# Minibinder variants against a Nocardia PemK/MazF family toxin

The target was a type II toxin-antitoxin system PemK/MazF family toxin from Nocardia.

Target sequence: MSEPAVQGEIWTLRGIKNRVHTVVVLDSVPQVVRGGLIAVAMVIPAREAPNPRALLTVPITGTEDAVAVFRLGTFSAALFIEKVGMLDPATLDNVRMALRARFDL

Starting binder sequence: SKVDRVVQQVRRQFAFFFNEVPEDVARWGEGDIEEVLGEARRVAAHLADVNGLTEEEKQRAIDRSAAAVRAVIEEVARRYRAQ

In silico complex, binder last:
């Protein structure tokens, strides 16, 4: 079983009642925390982004999806199913900016 | 404490999923809730093992996690209905 390793990786995540979610890895540690919990943001369809939170929704270039920086979670590596992609660098930079904006950093 | 940390992590993980589908959570019956609590217990047991909890601590983490997740289900459902 593979594990997330790099910030910006896109994975499927097993949720409640066998629902499958798509998430982006937010942890920047080269070795994702052993024993461990991995911070992620939910990927949602871009047209579902709530208007008051537009600055916390980052479109994923070339897709109809967006990274929802307002919907963050931390999950055991055991719930990660399959790596399905990687954010391009510009999109990842926008996610980092949205994180800073959300937390007034 | 290690028990508190496991309980809070389980609570946060499940709250994340519940806030994804609050309208579904609001419609859950007791059978749905018991199924979800079973999943919460399994996640708590896994986290307890990974974090080196004793068997006594592990059981407390499992029981408290299930209780915490049930409280979150009720809170999410309540907030949805109040909209």
């Amino acid at each position: 079983m593979s594990e997330p390793a790099v910030q910006g990786e896109i994975w499927t995540l097993r949720g409640i009642k066998n629902r499958v979610h798509t998430v982006v890895v937010l942890d920047s540690v080269p070795q994702v925390v052993r024993g461990g919990l991995i911070a992620v943001a939910m990927v949602i369809p871009a047209r579902e982004a709530p208007n008051p939170r537009a600055l916390l929704t980052v479109p994923i270039t070339g897709t109809e999806d967006a990274v929802a920086v307002f919907r963050l979670g931390t999950f055991s590596a055991a719930l990660f199913i399959e790596k399905v992609g990687m954010l391009d660098p510009a999109t990842l930079d926008n996610v980092r900016m949205a994180l800073r904006a959300r937390f007034d950093l | 404490s290690k028990v508190d940390r496991v309980v809070q992590q389980v609570r946060r993980q499940f709250a994340f999923f519940f806030n994804e589908v609050p309208e579904d959570v609001a419609r859950w019956g007791e059978g749905d809730i018991e199924e979800v609590l079973g999943e919460a217990r399994r996640v708590a047991a896994h986290l307890a093992d990974v974090n080196g909890l004793t068997e006594e601590e592990k059981q407390r983490a499992i029981d408290r996690s299930a209780a915490a997740v049930r409280a979150v289900i009720e809170e999410v459902a309540r907030r949805y209905r109040a909209q």

Every effect described here rests on how a structure prediction model rated the interface, so structures and outcomes alike were computed rather than measured.

## Round 1: F14V

F14V replaced an aromatic ring in the binder's helix 1 with a small branched side chain. The starting design, which served as the first baseline, had no reliable pose on the target, so the contacts of F14 were unknown.

Predicted affinity was lower. The variant could not be placed reliably either, and a loss of hydrophobic bulk was only a possible explanation.

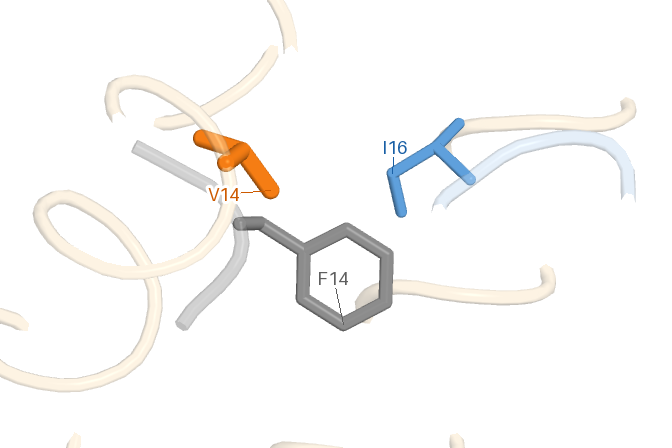
F14V with target I16, showing the old side chain in gray, the new one in orange and the target in blue. Only one of the repeated predictions is pictured each time, with dashes for its possible hydrogen bonds; only those that persist from model to model count as bonds in the text.

## Round 2: N19W and V50N

N19W added a large aromatic group to helix 1, while V50N made a site in helix 3 polar. Neither original residue had known target partners.

The pair left predicted affinity about the same and was not kept. The pose remained uncertain, and two neutral substitutions could not be told from two that cancelled.

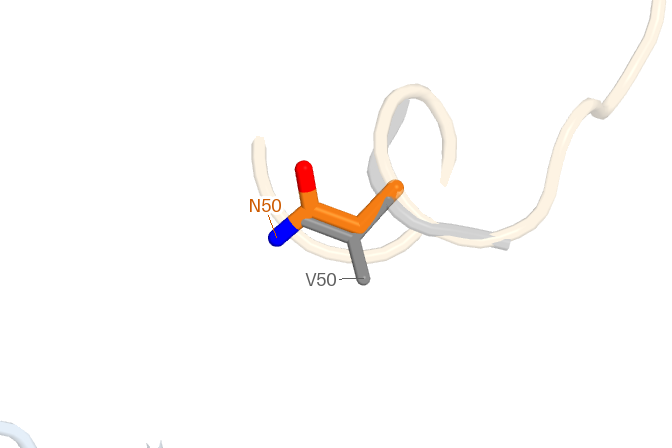
V50N, with the old binder laid onto the new pose and no target residue close enough to draw.

## Round 3: Q9Y

In helix 1, Q9Y exchanged a flexible glutamine, whose contacts were unresolved, for a bulkier tyrosine.

The variant had lower predicted affinity and was dropped. The position may have had little room for a ring, although there was no dependable pose in which to check.

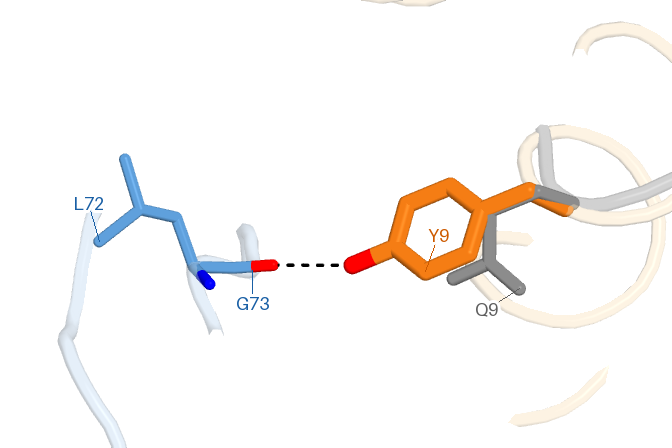
Q9Y with target L72 and G73, the old binder laid onto the new pose.

## Round 4: F18Q

F18Q turned another helix 1 phenylalanine into a polar amide. What the ring touched in the baseline was unknown.

Predicted affinity fell, so F18 stayed. The binder's placement was still unsettled, but the result suggested that this site preferred a nonpolar side chain.

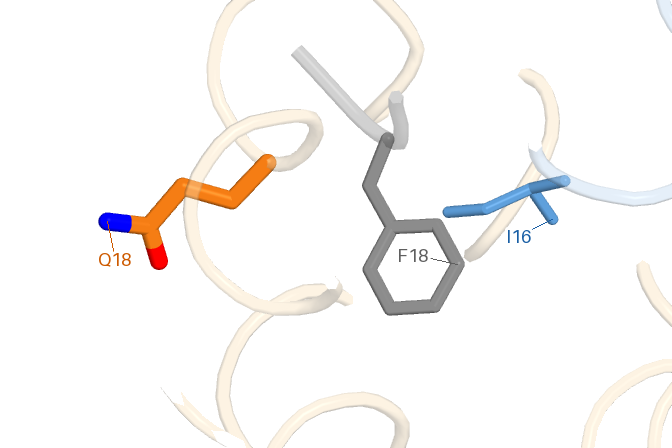
F18Q with target I16.

## Round 5: D32Y

D32Y traded a negative charge in helix 3 for an aromatic ring. No target partner could be assigned to the aspartate.

This lowered predicted affinity, and the baseline stood. Without a trustworthy pose, the cost could not be traced to either the missing charge or the extra bulk.

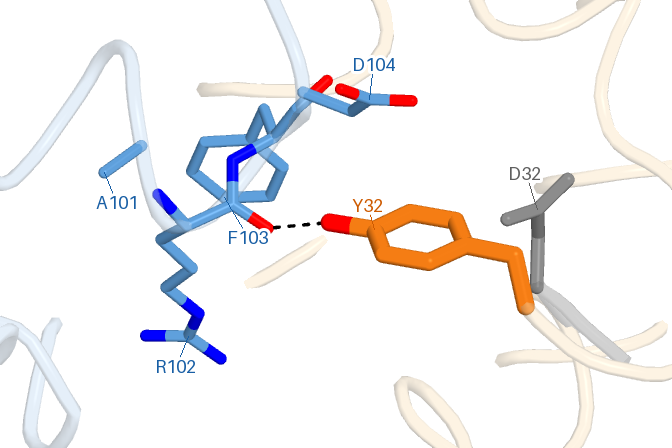
D32Y with target A101, R102, F103 and D104, the old binder laid onto the new pose.

## Round 6: F17M

F17M put a flexible methionine in place of a helix 1 phenylalanine with undetermined contacts.

Predicted affinity came out lower, and F17 was retained. The pose was again unreliable. Since both residues are hydrophobic, the size or flat shape of the ring may have mattered.

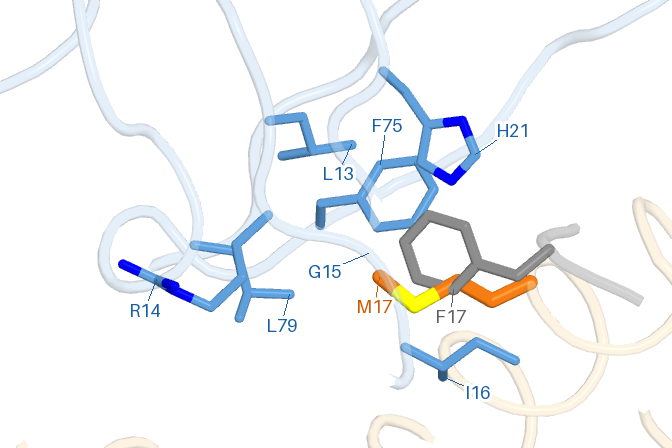
F17M with target L13, R14, G15, I16, H21, F75 and L79.

## Round 7: E20K

E20K reversed a charge in helix 1, at a glutamate whose partners were not established.

With lysine, predicted affinity was lower, and the substitution was set aside. An acidic side chain may have suited the surroundings better, but the model gave no firm placement to confirm it.

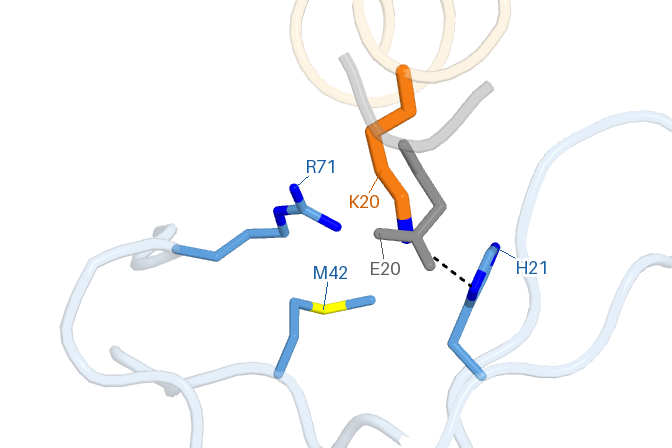
E20K with target H21, M42 and R71.

## Round 8: L47V

L47V shortened a hydrophobic side chain in helix 3. The leucine's target contacts were undefined.

The result was lower predicted affinity, leaving the baseline unchanged. No reliable pose emerged. Valine has less reach than leucine and favors helices less, and either property could have contributed.

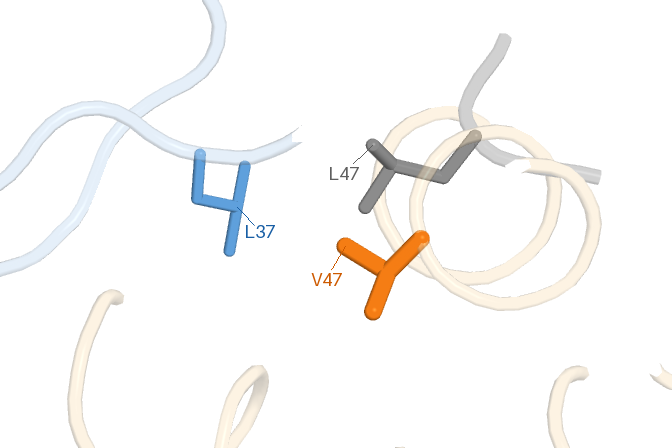
L47V with target L37.

## Round 9: D24E

D24E lengthened an acidic side chain in helix 2 by one methylene group. The aspartate's target contacts were unknown.

Predicted affinity was higher, and the variant became the baseline. The binder now had a credible pose, in which E24 formed a salt bridge with target R19. The extra length probably brought the carboxylate within reach of the arginine, which may have helped to settle the binder's orientation.

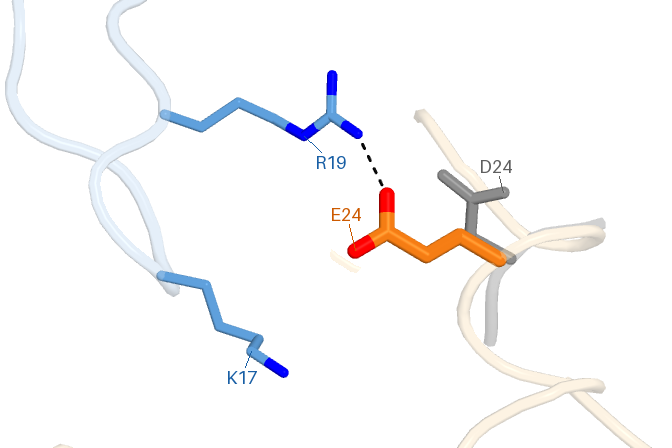
D24E with target K17 and R19.

## Round 10: Q13M

Q13M replaced a polar amide in helix 1 with a nonpolar side chain of similar length. Q13 had rested against target F75 and made a hydrogen bond to the backbone of target S76.

Predicted affinity was far higher, and Q13M was carried forward. M13 lay against target F75, S76 and L79, and binder F17 gained a contact with L79. The hydrogen bond to S76 was gone, as was one from binder E39 to the backbone of target K17. Better burial of the hydrophobic patch around F75 and L79 apparently outweighed both losses.

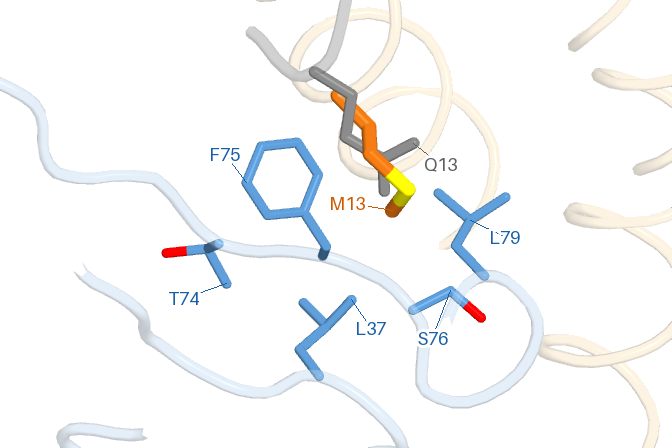
Q13M with target L37, T74, F75, S76 and L79.

## Round 11: Q9A

Q9A cut a helix 1 side chain back to a methyl group. In the baseline, Q9 touched target L37.

The smaller residue gave higher predicted affinity and joined the baseline. A9 still met L37. Alanine favors helices and may have fitted against the leucine without burying a polar group. A preference for a small residue would also account for the result with tyrosine in round 3.

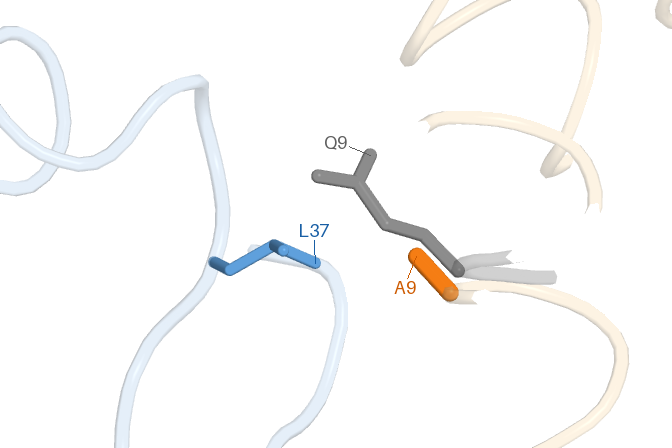
Q9A with target L37.

## Round 12: W28Y and A71D

W28Y put a smaller aromatic residue in a binder loop, where tryptophan had covered target I16 and K17. A71D added a charge in helix 4, at a site with no consistent target contact.

Predicted affinity was essentially unchanged, and neither substitution was adopted. Y28 kept the contact with K17 but lost I16, D71 had no regular partner, and binder F17 picked up target H21. Tyrosine seemed an adequate substitute, though offsetting effects could not be excluded.

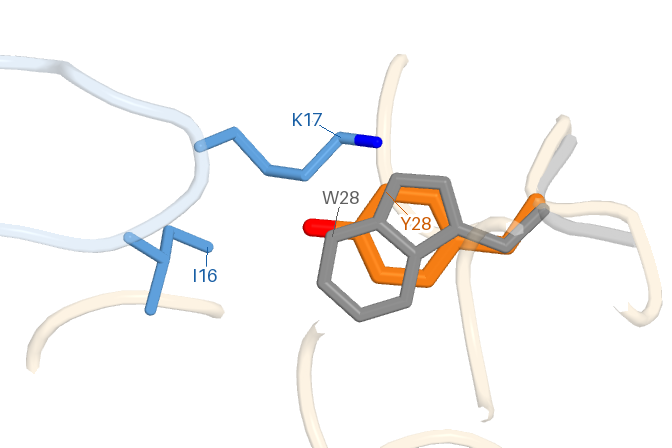
W28Y with target I16 and K17.

## Round 13: M13Q and F18I

In helix 1, M13Q restored the original glutamine and F18I exchanged a ring for a branched side chain. In this baseline M13 contacted target F75 and S76, while F18 leaned on target I16.

Together they lowered predicted affinity and were discarded. Q13 touched F75 and regained its hydrogen bond to the S76 backbone, while I18 only grazed I16. Binder F17 lost target L79 and gained H21, and binder V36 reached I16. Round 10 made the loss of methionine the likelier cause, but the effect of F18I was not isolated.

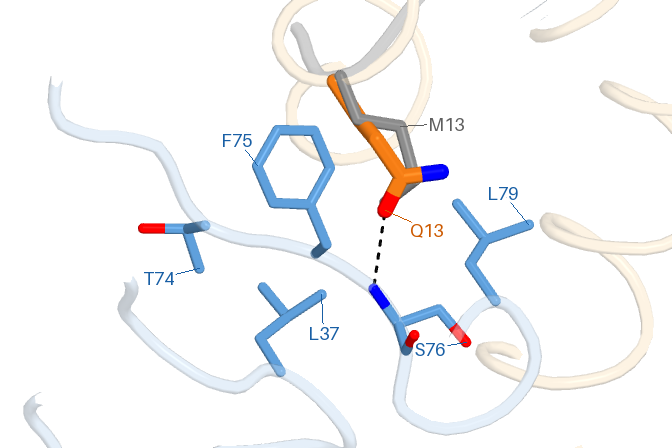
M13Q with target L37, T74, F75, S76 and L79.

## Round 14: F14W and F18V

F14W enlarged one helix 1 ring, and F18V removed another a turn away. Both phenylalanines had been in contact with target I16.

Predicted affinity rose, and both substitutions entered the baseline. W14 sat against I16, V18 hardly reached it, and binder F17 added a contact with target H21. Shifting bulk from position 18 to position 14 may have improved the fit around I16. That reading agreed with the cost of shrinking F14 in round 1, and valine kept position 18 nonpolar, unlike glutamine in round 4. Neither substitution could be credited alone.

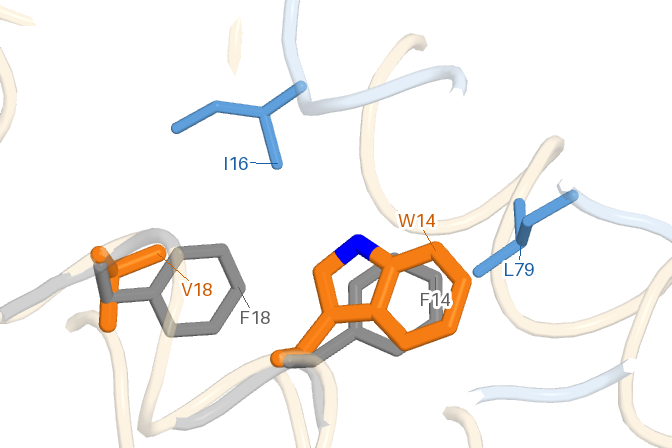
F14W and F18V with target I16 and L79.

## Round 15: E20Q and L47H

E20Q neutralized a helix 1 glutamate that had lain along target R71 and formed a salt bridge with it. L47H put a polar ring in helix 3, where leucine had touched target G36, L37 and S76.

Predicted affinity was lower for the pair, so the baseline was retained. Q20 made only marginal contact with R71, with no salt bridge, and H47 kept G36 and L37 but lost S76. Both changes could have contributed, since single substitutions at these positions had also been unfavorable in rounds 7 and 8.

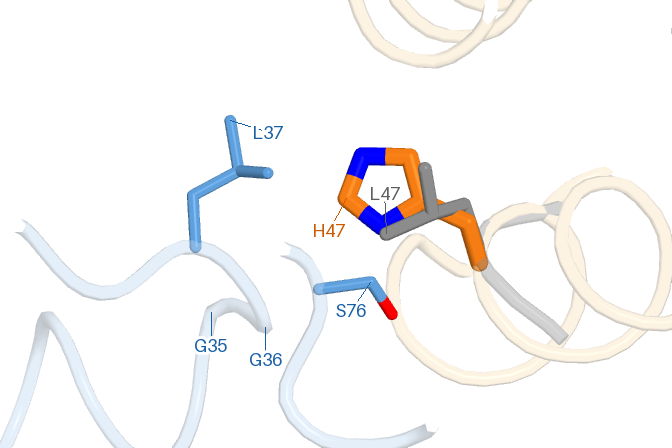
L47H with target G35, G36, L37 and S76.

## Round 16: E24Q and W28L

E24Q removed the helix 2 charge that had paired with target R19. W28L replaced the loop tryptophan, which had rested on target I16 and K17, with leucine.

Predicted affinity was far lower, and the variant was rejected. The model could no longer place the binder reliably, so no new contacts could be read. Loss of the R19 salt bridge was a plausible cause, given round 9, but loss of the aromatic surface at position 28 may also have mattered.

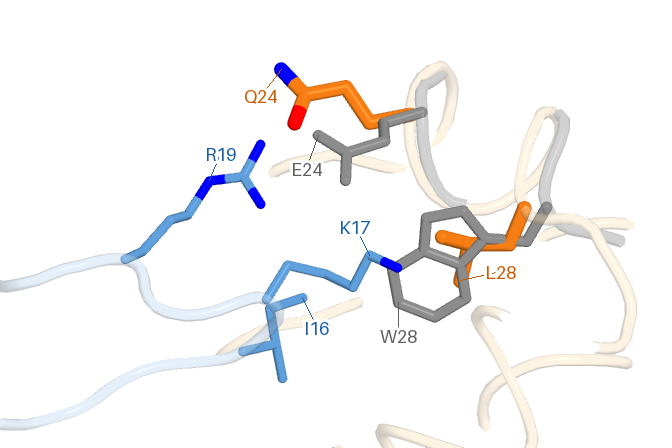
E24Q and W28L with target I16, K17 and R19, the variant laid onto the earlier design's pose.

## The best design

The round 14 variant ranked highest, carrying Q9A, Q13M, F14W, F18V and D24E. Its predicted affinity was far higher than that of the start, and its interface was modelled with confidence.

Final binder sequence: SKVDRVVQAVRRMWAFFVNEVPEEVARWGEGDIEEVLGEARRVAAHLADVNGLTEEEKQRAIDRSAAAVRAVIEEVARRYRAQ

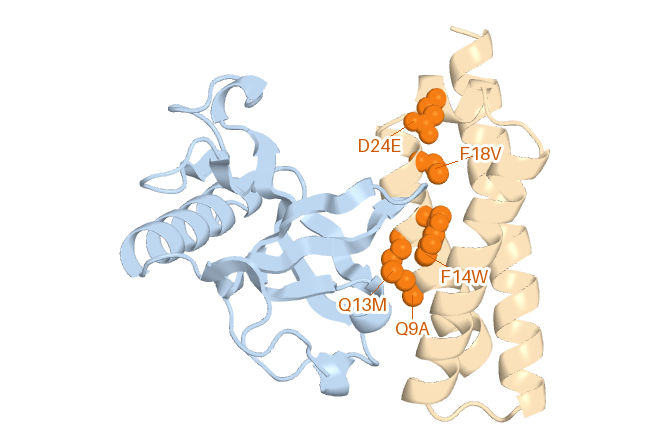
The whole final complex, with the target in pale blue, the binder in pale orange and the side chains that differ from the start as orange spheres.

## What this target wants from a binder

The predictions favored a hydrophobic face on binder helix 1. They preferred a small alanine at position 9 against target L37, and methionine at 13 against target F75 and S76. An aromatic residue was favored at 17, where phenylalanine spanned target L13, G15, I16, H21, F75 and L79. Near target I16, the preferred combination was a large W14 with a smaller, nonpolar V18. Binder F16 contacted target M42, R71 and F75 but was never varied.

Around that face, the predictions favored acidic residues opposite the target's basic ones: E24 for R19, where the shorter aspartate did less well, and E20 for R71. Binder D32 and E35 both paired with target K17, although E35 went untested. Leucine suited position 47, against target G36, L37 and S76, and position 28 appeared to accept either tryptophan or tyrosine beside target K17.

The predictions argued against tyrosine at binder position 9, glutamine at 13 or 18, smaller side chains at 14, 17 or 47, a positive charge at 20 and tyrosine at 32. Neutralizing E20 or E24 also looked unfavorable, though each was tried only alongside another substitution. The largest predicted loss came from giving up the charge at 24 and the aromatic ring at 28 together.